User: Which surface of the molybdopterin synthase sulfur carrier subunit from Pseudomonadota does this minibinder cover?

Target: MSPGALPSGTLTVLYFASLRDAAGCETETVVADAADLRALYLRLQARHGFALPVDRLRVAVDGAFAHWGDVPRAGSEVAFIPPVSGG

Starting binder: HKEYHKWIVQWLIRKFGEQAKERYPPAAPLLSYAFLALLAWLLGKGVSKEEYLKIKKEVEEEAKKHITPKQLKEVMEDIEKRAKGIAEWVHQQ

Predicted structure:
Amino acid sequence: MSPGALPSGTLTVLYFASLRDAAGCETETVVADAADLRALYLRLQARHGFALPVDRLRVAVDGAFAHWGDVPRAGSEVAFIPPVSGG
Amino acid sequence: HKEYHKWIVQWLIRKFGEQAKERYPPAAPLLSYAFLALLAWLLGKGVSKEEYLKIKKEVEEEAKKHITPKQLKEVMEDIEKRAKGIAEWVHQQ
């Protein structure tokens, strides 16, 4: 569509473990316009081909575990945290 | 066995410390101490409930010199939420 990246703010996504491998980066700046954290993950899952479904992950915002229904805010740091394999 | 969950826990602890330093600069070391003590109790790492409650009381008494009662209540609730979340996540791993 348009090159007009909205003047709305952005947020930083942090990727760990298999997500980092699939995304090819540890961090990514994205537009903070998703309806909630679930929608944000689903968009990035489609973009990067992530295998893990949301119910196998935890999400954290600014270093605190959050809920998938929370609305991401511009300026936030959002981490998608895969389970530890084994253990 | 894996260092991954230790790295995640350390990242979560560091983010609290950074936020505490930003929001409550003179109280931040005390608040971080209370956070770590609570986490150690919840993870079974050498801090008993009684030891944590003593640390919590001491931290609250000293922190009152630097932040308001409302701020103290809010940050202690935040500490509890964060520490319980970490302990639950570690348990599930």
């Amino acid at each position: 569509m348009s090159p007009g990246a909205l003047p709305s703010g952005t947020l930083t996504v942090l990727y760990f473990a298999s997500l980092r491998d699939a995304a090819g980066c540890e961090t990514e700046t994205v537009v903070a316009d998703a309806a909630d954290l679930r929608a944000l993950y689903l968009r990035l899952q489609a973009r990067h081909g992530f295998a893990l479904p949301v119910d196998r992950l935890r999400v954290a915002v600014d270093g605190a575990f959050a809920h998938w229904g929370d609305v991401p805010r511009a300026g936030s740091e959002v981490a998608f945290i895969p389970p530890v394999s084994g253990g | 066995h894996k260092e991954y969950h230790k790295w995640i826990v350390q990242w979560l602890i560091r983010k609290f410390g950074e936020q505490a330093k930003e929001r409550y600069p003179p109280a931040a070391p005390l608040l971080s101490y209370a956070f770590l003590a609570l986490l150690a109790w919840l993870l079974g790492k050498g801090v008993s409930k009684e030891e944590y409650l003593k640390i919590k009381k001491e931290v609250e008494e000293e922190a009152k010199k630097h932040i308001t009662p409302k701020q103290l209540k809010e940050v202690m609730e935040d500490i509890e939420k964060r520490a319980k979340g970490i302990a639950e996540w570690v348990h599930q791993q």

Expert: Binder helices 1 and 4 cover a largely hydrophobic patch of strands and loops, including target L14, F16, F65, I81 and V84, with charged R58 and E77 alongside. All structures are computed, and each replacement's effect is inferred from a prediction rather than measured. Each design is compared with the parent, the best so far.

User: Binder W11 rests on target L14, A60, G63 and A79, and binder Q92 hydrogen-bonds to target R58. How would you classify the predicted effect of W11Y+Q92E on affinity?

Expert: Strongly enhancing, so this becomes the parent. Y11 lies against target L14, F16 and A79 and hydrogen-bonds to E77, while E92 forms a salt bridge with target R58. Both plausibly complement the patch's charges, but their contributions can't be separated.

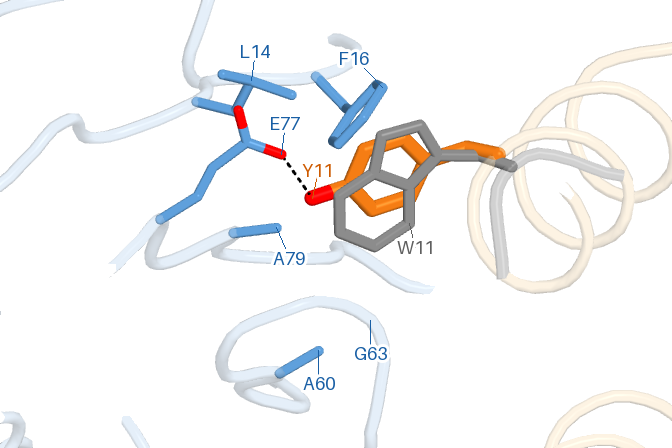
W11Y is shown with the old side chain gray, the new one orange, and target residues including L14, F16 and E77 blue. Each close-up shows one of several predicted models, with close polar atoms joined by dashes; only those that persist from model to model count as bonds in the text.

User: Binder I8 sits against target F16 and I81. Does I8R+E92D, which also shortens the acid facing target R58, make a stronger predicted partner?

Expert: No, a far weaker one. The binder has no reliable modelled placement, though burying arginine's charge among hydrophobic residues is a plausible cost.

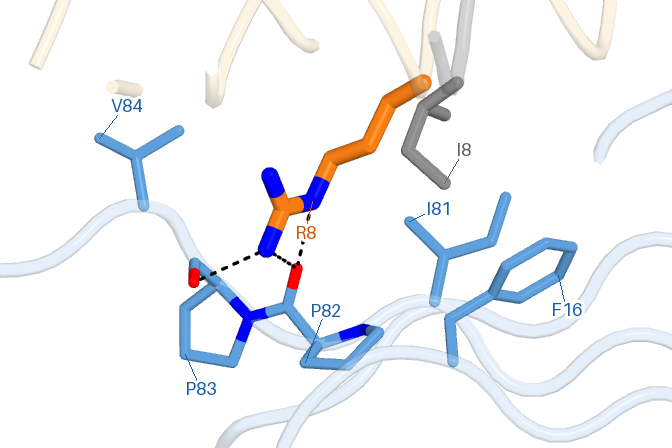
I8R is shown with target F16, I81 and V84.

User: Binder Y11 and K15 both engage target E77, the lysine through a salt bridge. Describe the change in predicted affinity from Y11E+K15A.

Expert: It falls sharply. E11 keeps only target F16, and A15 only target D62. Binder R14 picks up target E77, apparently without making up for the lost packing and bonds.

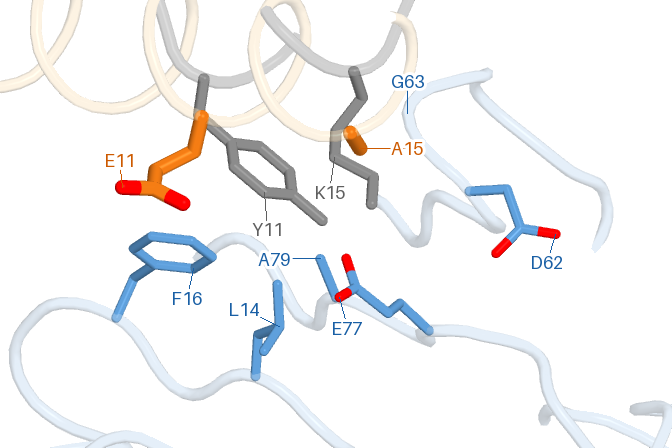
Y11E+K15A is shown with target L14, F16, D62 and E77.

User: Binder Q93, at the C-terminus, touches target V84 and hydrogen-bonds to its backbone. Is Q93R predicted to be enhancing, neutral or detrimental?

Expert: Detrimental. R93 makes no lasting contact. Other binder residues reach target V84, but probably don't replace the glutamine's hold.

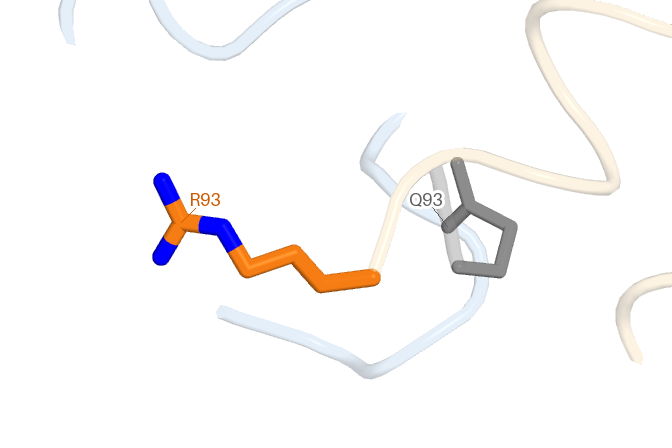
Q93R is shown with the old binder laid onto the new pose.

User: Binder W7, in helix 1, has no consistent target contact. Is W7E expected to give a stronger partner?

Expert: No, an equivalent one, so the parent stays. E7 meets target F16 and pairs with R20, while binder W89 trades target R58 for V84. Gains and losses may cancel.

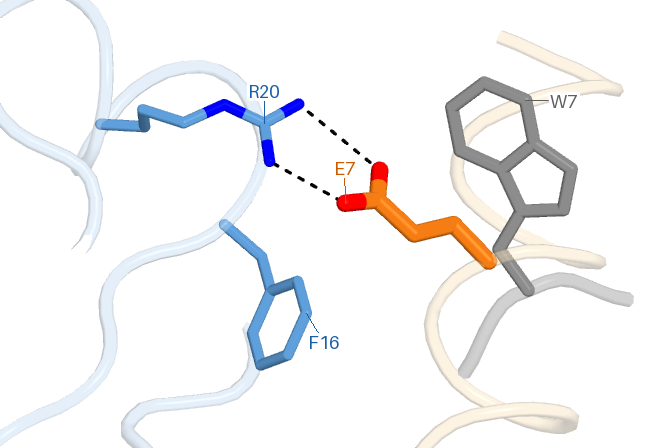
W7E is shown with target F16 and R20.

User: Binder I8 contacts target F16 and I81, while binder R82 touches target A64 and hydrogen-bonds to the D62 and G63 backbone. How does predicted affinity change with I8V+R82L?

Expert: It drops steeply. The smaller V8 loses target F16, and L82 shifts to target F65 without those hydrogen bonds. Either loss could be responsible.

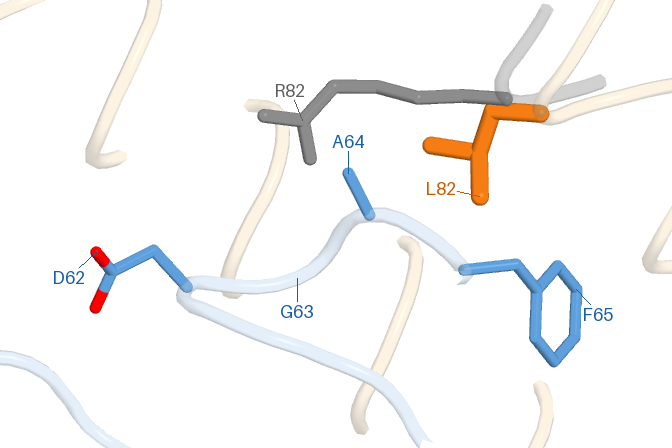
R82L is shown with target D62, G63, A64 and F65.

User: Binder H1 has no regular contact, and H5 only grazes target V84. Classify the predicted effect of H1S+H5Q.

Expert: Enhancing, and both are carried forward. S1 brushes target V84, Q5 settles against it, and binder K15 adds packing against target E77. Glutamine may fit beside the valine better, though neither replacement is tested alone.

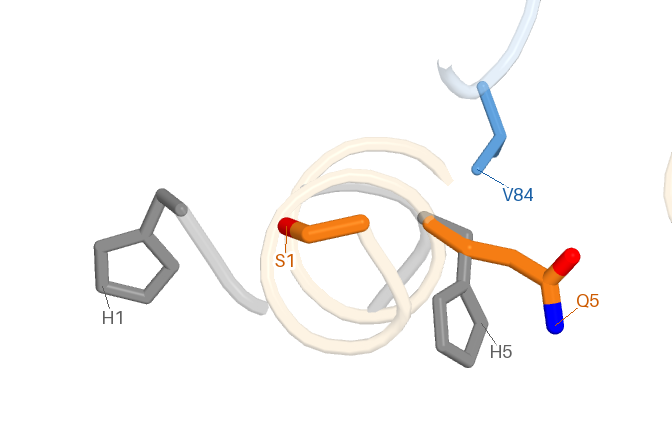
H1S+H5Q is shown with target V84.

User: Binder S1 skims target V84, and binder Y4 contacts target F16, A17, P82 and V84, hydrogen-bonding to the P82 backbone. Does S1I+Y4I make a stronger predicted partner?

Expert: No, a much weaker one. I1 reaches target V84 and S85, but I4 keeps only target A17 and V84, and binder W89 leaves target R58. The lost contacts may matter, but the blame can't be assigned to one replacement.

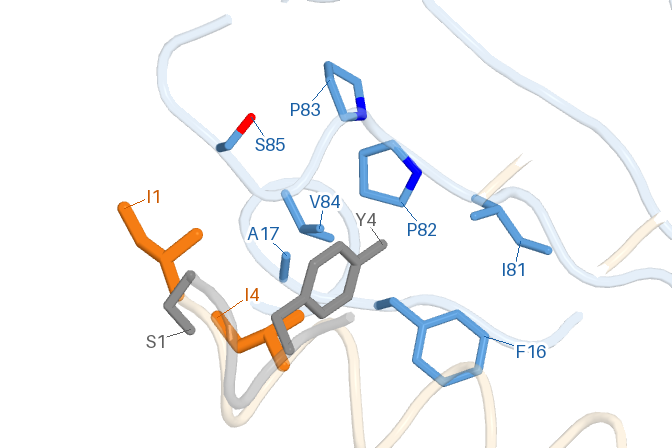
S1I+Y4I is shown with target F16, A17, P82, V84 and S85.

User: In helix 4, binder G85 lightly touches target R58 and F65, and binder E92 pairs with that arginine. What happens to predicted affinity with G85Y+E92D?

Expert: It falls a long way. Y85 leans on target F65, D92 loses the salt bridge, and binder R82 loses its bond to target D62. Aspartate may be too short, and tyrosine may displace the helix.

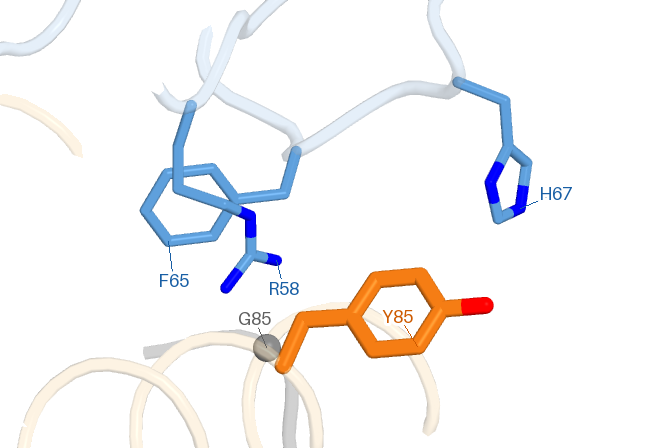
G85Y is shown with target R58, F65 and H67.

User: Binder Y11 covers target L14, F16 and A79 and bonds to E77, while binder I86 grazes target F65. How does Y11R+I86V classify in the predictions?

Expert: Strongly detrimental. V86 still grazes target F65, but R11 loses target A79 and the E77 bond. A flexible, charged chain probably substitutes poorly for the ring.

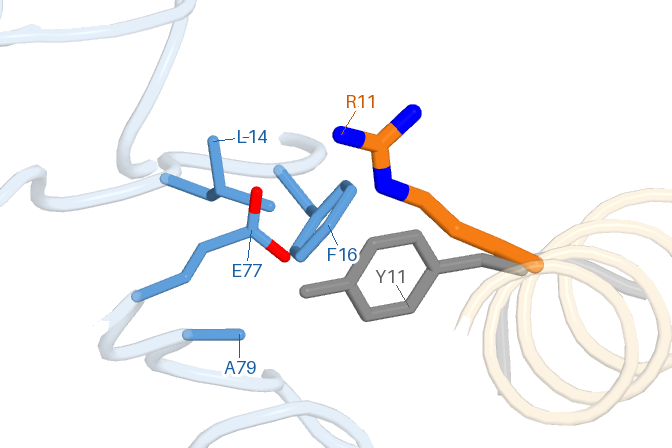
Y11R is shown with target L14, F16, E77 and A79.

User: Binder Q5 rests on target V84, and binder R82 holds the backbone of target D62 and G63. Is Q5W+R82L a stronger partner as modelled?

Expert: No, a far weaker one. W5 keeps target V84, but L82 again moves to target F65, which binder W89 loses. The repetition points toward leucine, whose side chain cannot hydrogen-bond.

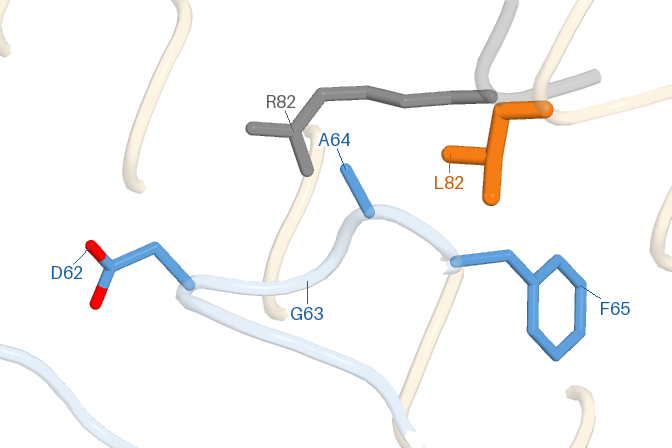
R82L is shown beside the target loop from D62 to F65.

User: Binder Y4 and Y11 both touch target F16 and bond to target P82 and E77, respectively. Describe the predicted affinity after Y4N+Y11L.

Expert: It falls greatly. No dependable bound arrangement emerges, so contacts can't explain it, although removing both rings plausibly costs too much packing.

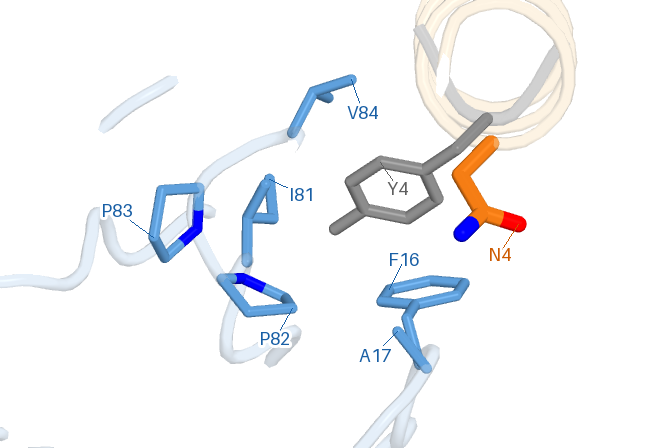
Y4N is shown with target F16, A17, P82 and V84.

User: Binder G85 scarcely meets target R58 and F65. Classify the predicted effect of G85S.

Expert: Detrimental. S85 presses on target F65, and binder R82 loses its bond to target D62, as in the design with tyrosine here. Even a small side chain may nudge helix 4 away.

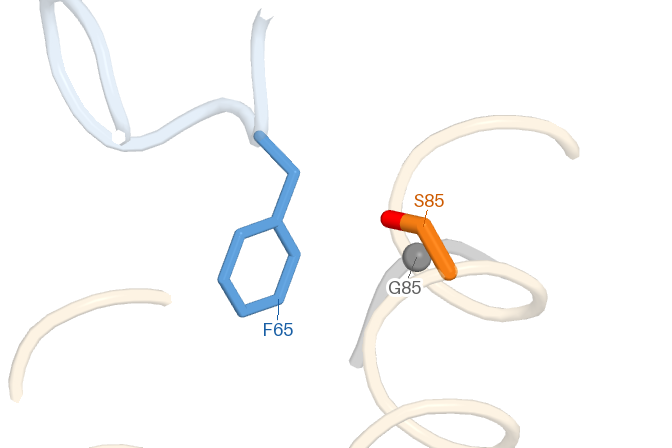
G85S is shown with target F65.

User: Binder Q5 contacts target V84, and binder I8 contacts target F16 and I81. Could you check whether Q5V+I8F gives a stronger predicted partner?

Expert: It gives a much weaker one, with no trustworthy pose. Phenylalanine may be too bulky for isoleucine's place, though Q5V could contribute.

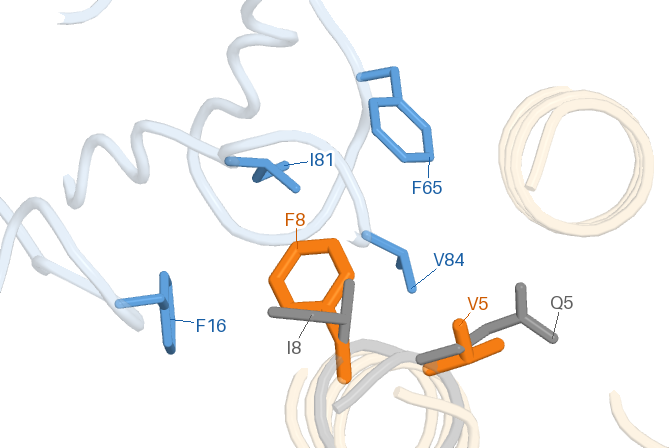
Q5V+I8F is shown with target F16, F65, I81 and V84.

User: Binder W7 still lacks a stable contact in the parent, which now carries S1 and Q5. How does predicted affinity respond to W7E here?

Expert: It rises, and this design becomes the parent. E7 again touches target F16 and forms a salt bridge with R20, which likely helps. Those same contacts accompany the earlier neutral result, so they don't explain the difference, though this time binder W89 loses no contact.

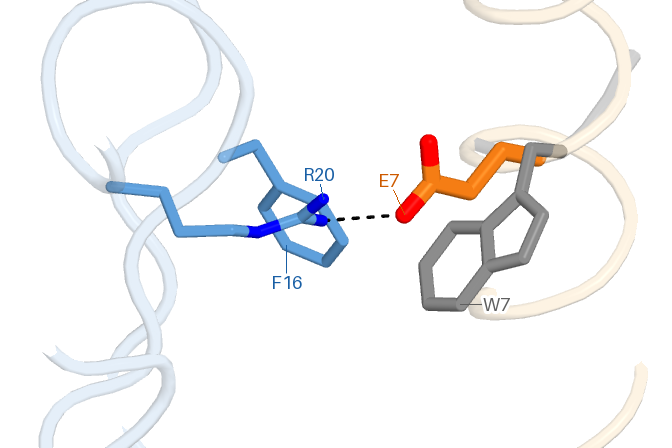
W7E is shown beside target F16 and R20.

User: Binder S1 brushes target V84, and binder Q93 bonds to that valine's backbone. Is S1V+Q93L predicted to be enhancing, neutral or detrimental?

Expert: Detrimental. V1 has no persistent contact, and L93 lies against target V84 and S85 without the hydrogen bond. Together with Q93R, this suggests that glutamine's amide matters, even though binder Y4 and Q5 gain backbone bonds here.

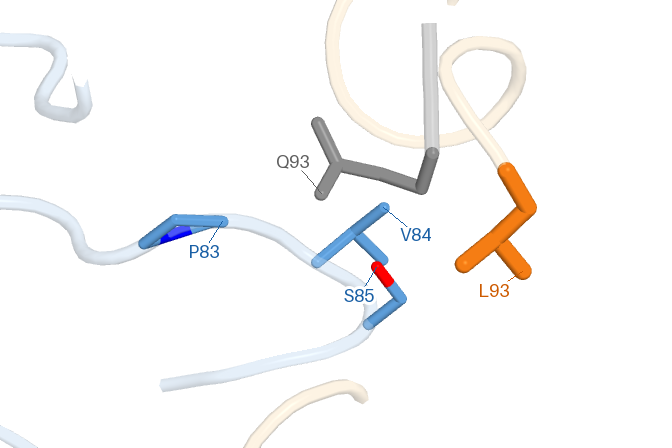
Q93L is shown with target P83, V84 and S85.

User: Binder Y4 spans target F16, A17, P82 and V84, while binder L36, in helix 2, has no regular contact. Is Y4D+L36K expected to be a stronger partner?

Expert: No, an equivalent one, and the parent stays. D4 keeps only target A17 and V84, K36 stays unengaged, and binder L12 and K15 gain target I81 and D62, perhaps compensating. Losing this ring therefore seems insufficient to explain the designs containing Y4I or Y4N.

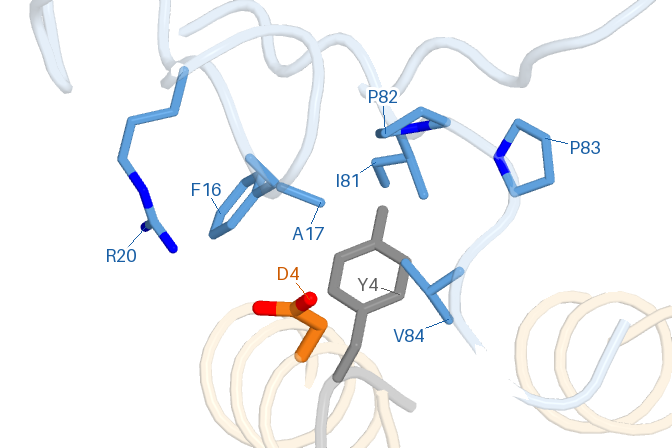
Y4D is shown with target F16, A17, R20, P82 and V84.

User: Binder R82 rests on target A64 and bonds to the D62 and G63 backbone. Describe the change in predicted affinity from R82Y.

Expert: It falls sharply. Y82 keeps target A64 but loses both bonds, although binder Q19 gains one to target D62. This lone replacement suggests that the loop needs arginine's reach and hydrogen-bond donors.

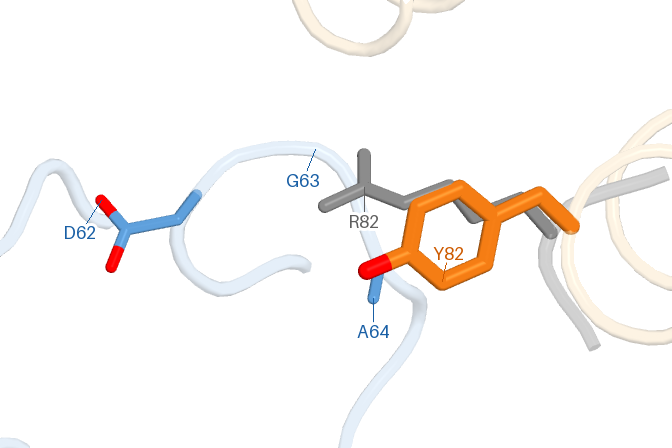
R82Y is shown with target D62, G63 and A64.

User: Which design ranks highest overall?

Expert: The one carrying H1S+H5Q+W7E+W11Y+Q92E, which is predicted to be far better than the start and has a confidently modelled interface.

Sequence: SKEYQKEIVQYLIRKFGEQAKERYPPAAPLLSYAFLALLAWLLGKGVSKEEYLKIKKEVEEEAKKHITPKQLKEVMEDIEKRAKGIAEWVHEQ

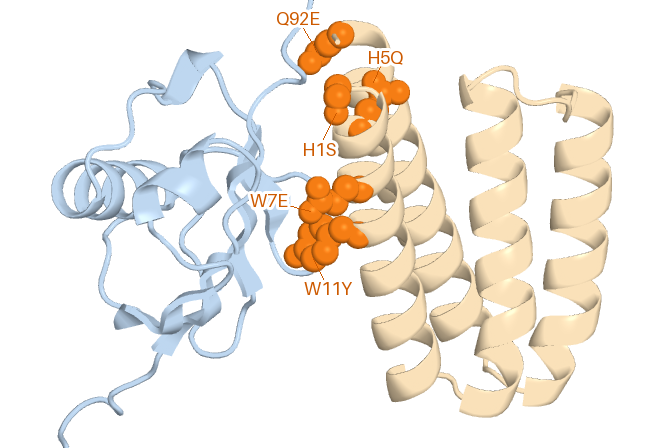
The whole complex is shown with the target pale blue, the binder pale orange, and side chains that differ from the start as orange spheres.

User: What does this target want from a binder?

Expert: The predictions favor a snug hydrophobic center with polar partners around it. On helix 1, that means isoleucine at 8 against target F16 and I81, and tyrosine at 11 covering target L14 and A79 while joining binder K15 at target E77. Binder L12 and W89 add packing, though neither is varied.

Around that center, they favor arginine at 82 for the target's D62 and G63 backbone, glutamate at 92 for target R58, and glutamines at 5 and 93 beside target V84. Glutamate at 7, facing target R20, helps in one of two backgrounds, and position 4 need not always be aromatic.

They disfavor tyrosine at 82, serine in place of glycine at 85, and arginine at 93. With less certainty, because the replacements come in pairs, they also argue against charge or altered size at 8, losing the ring at 11, leucine at 82 or 93, and a shorter acid at 92.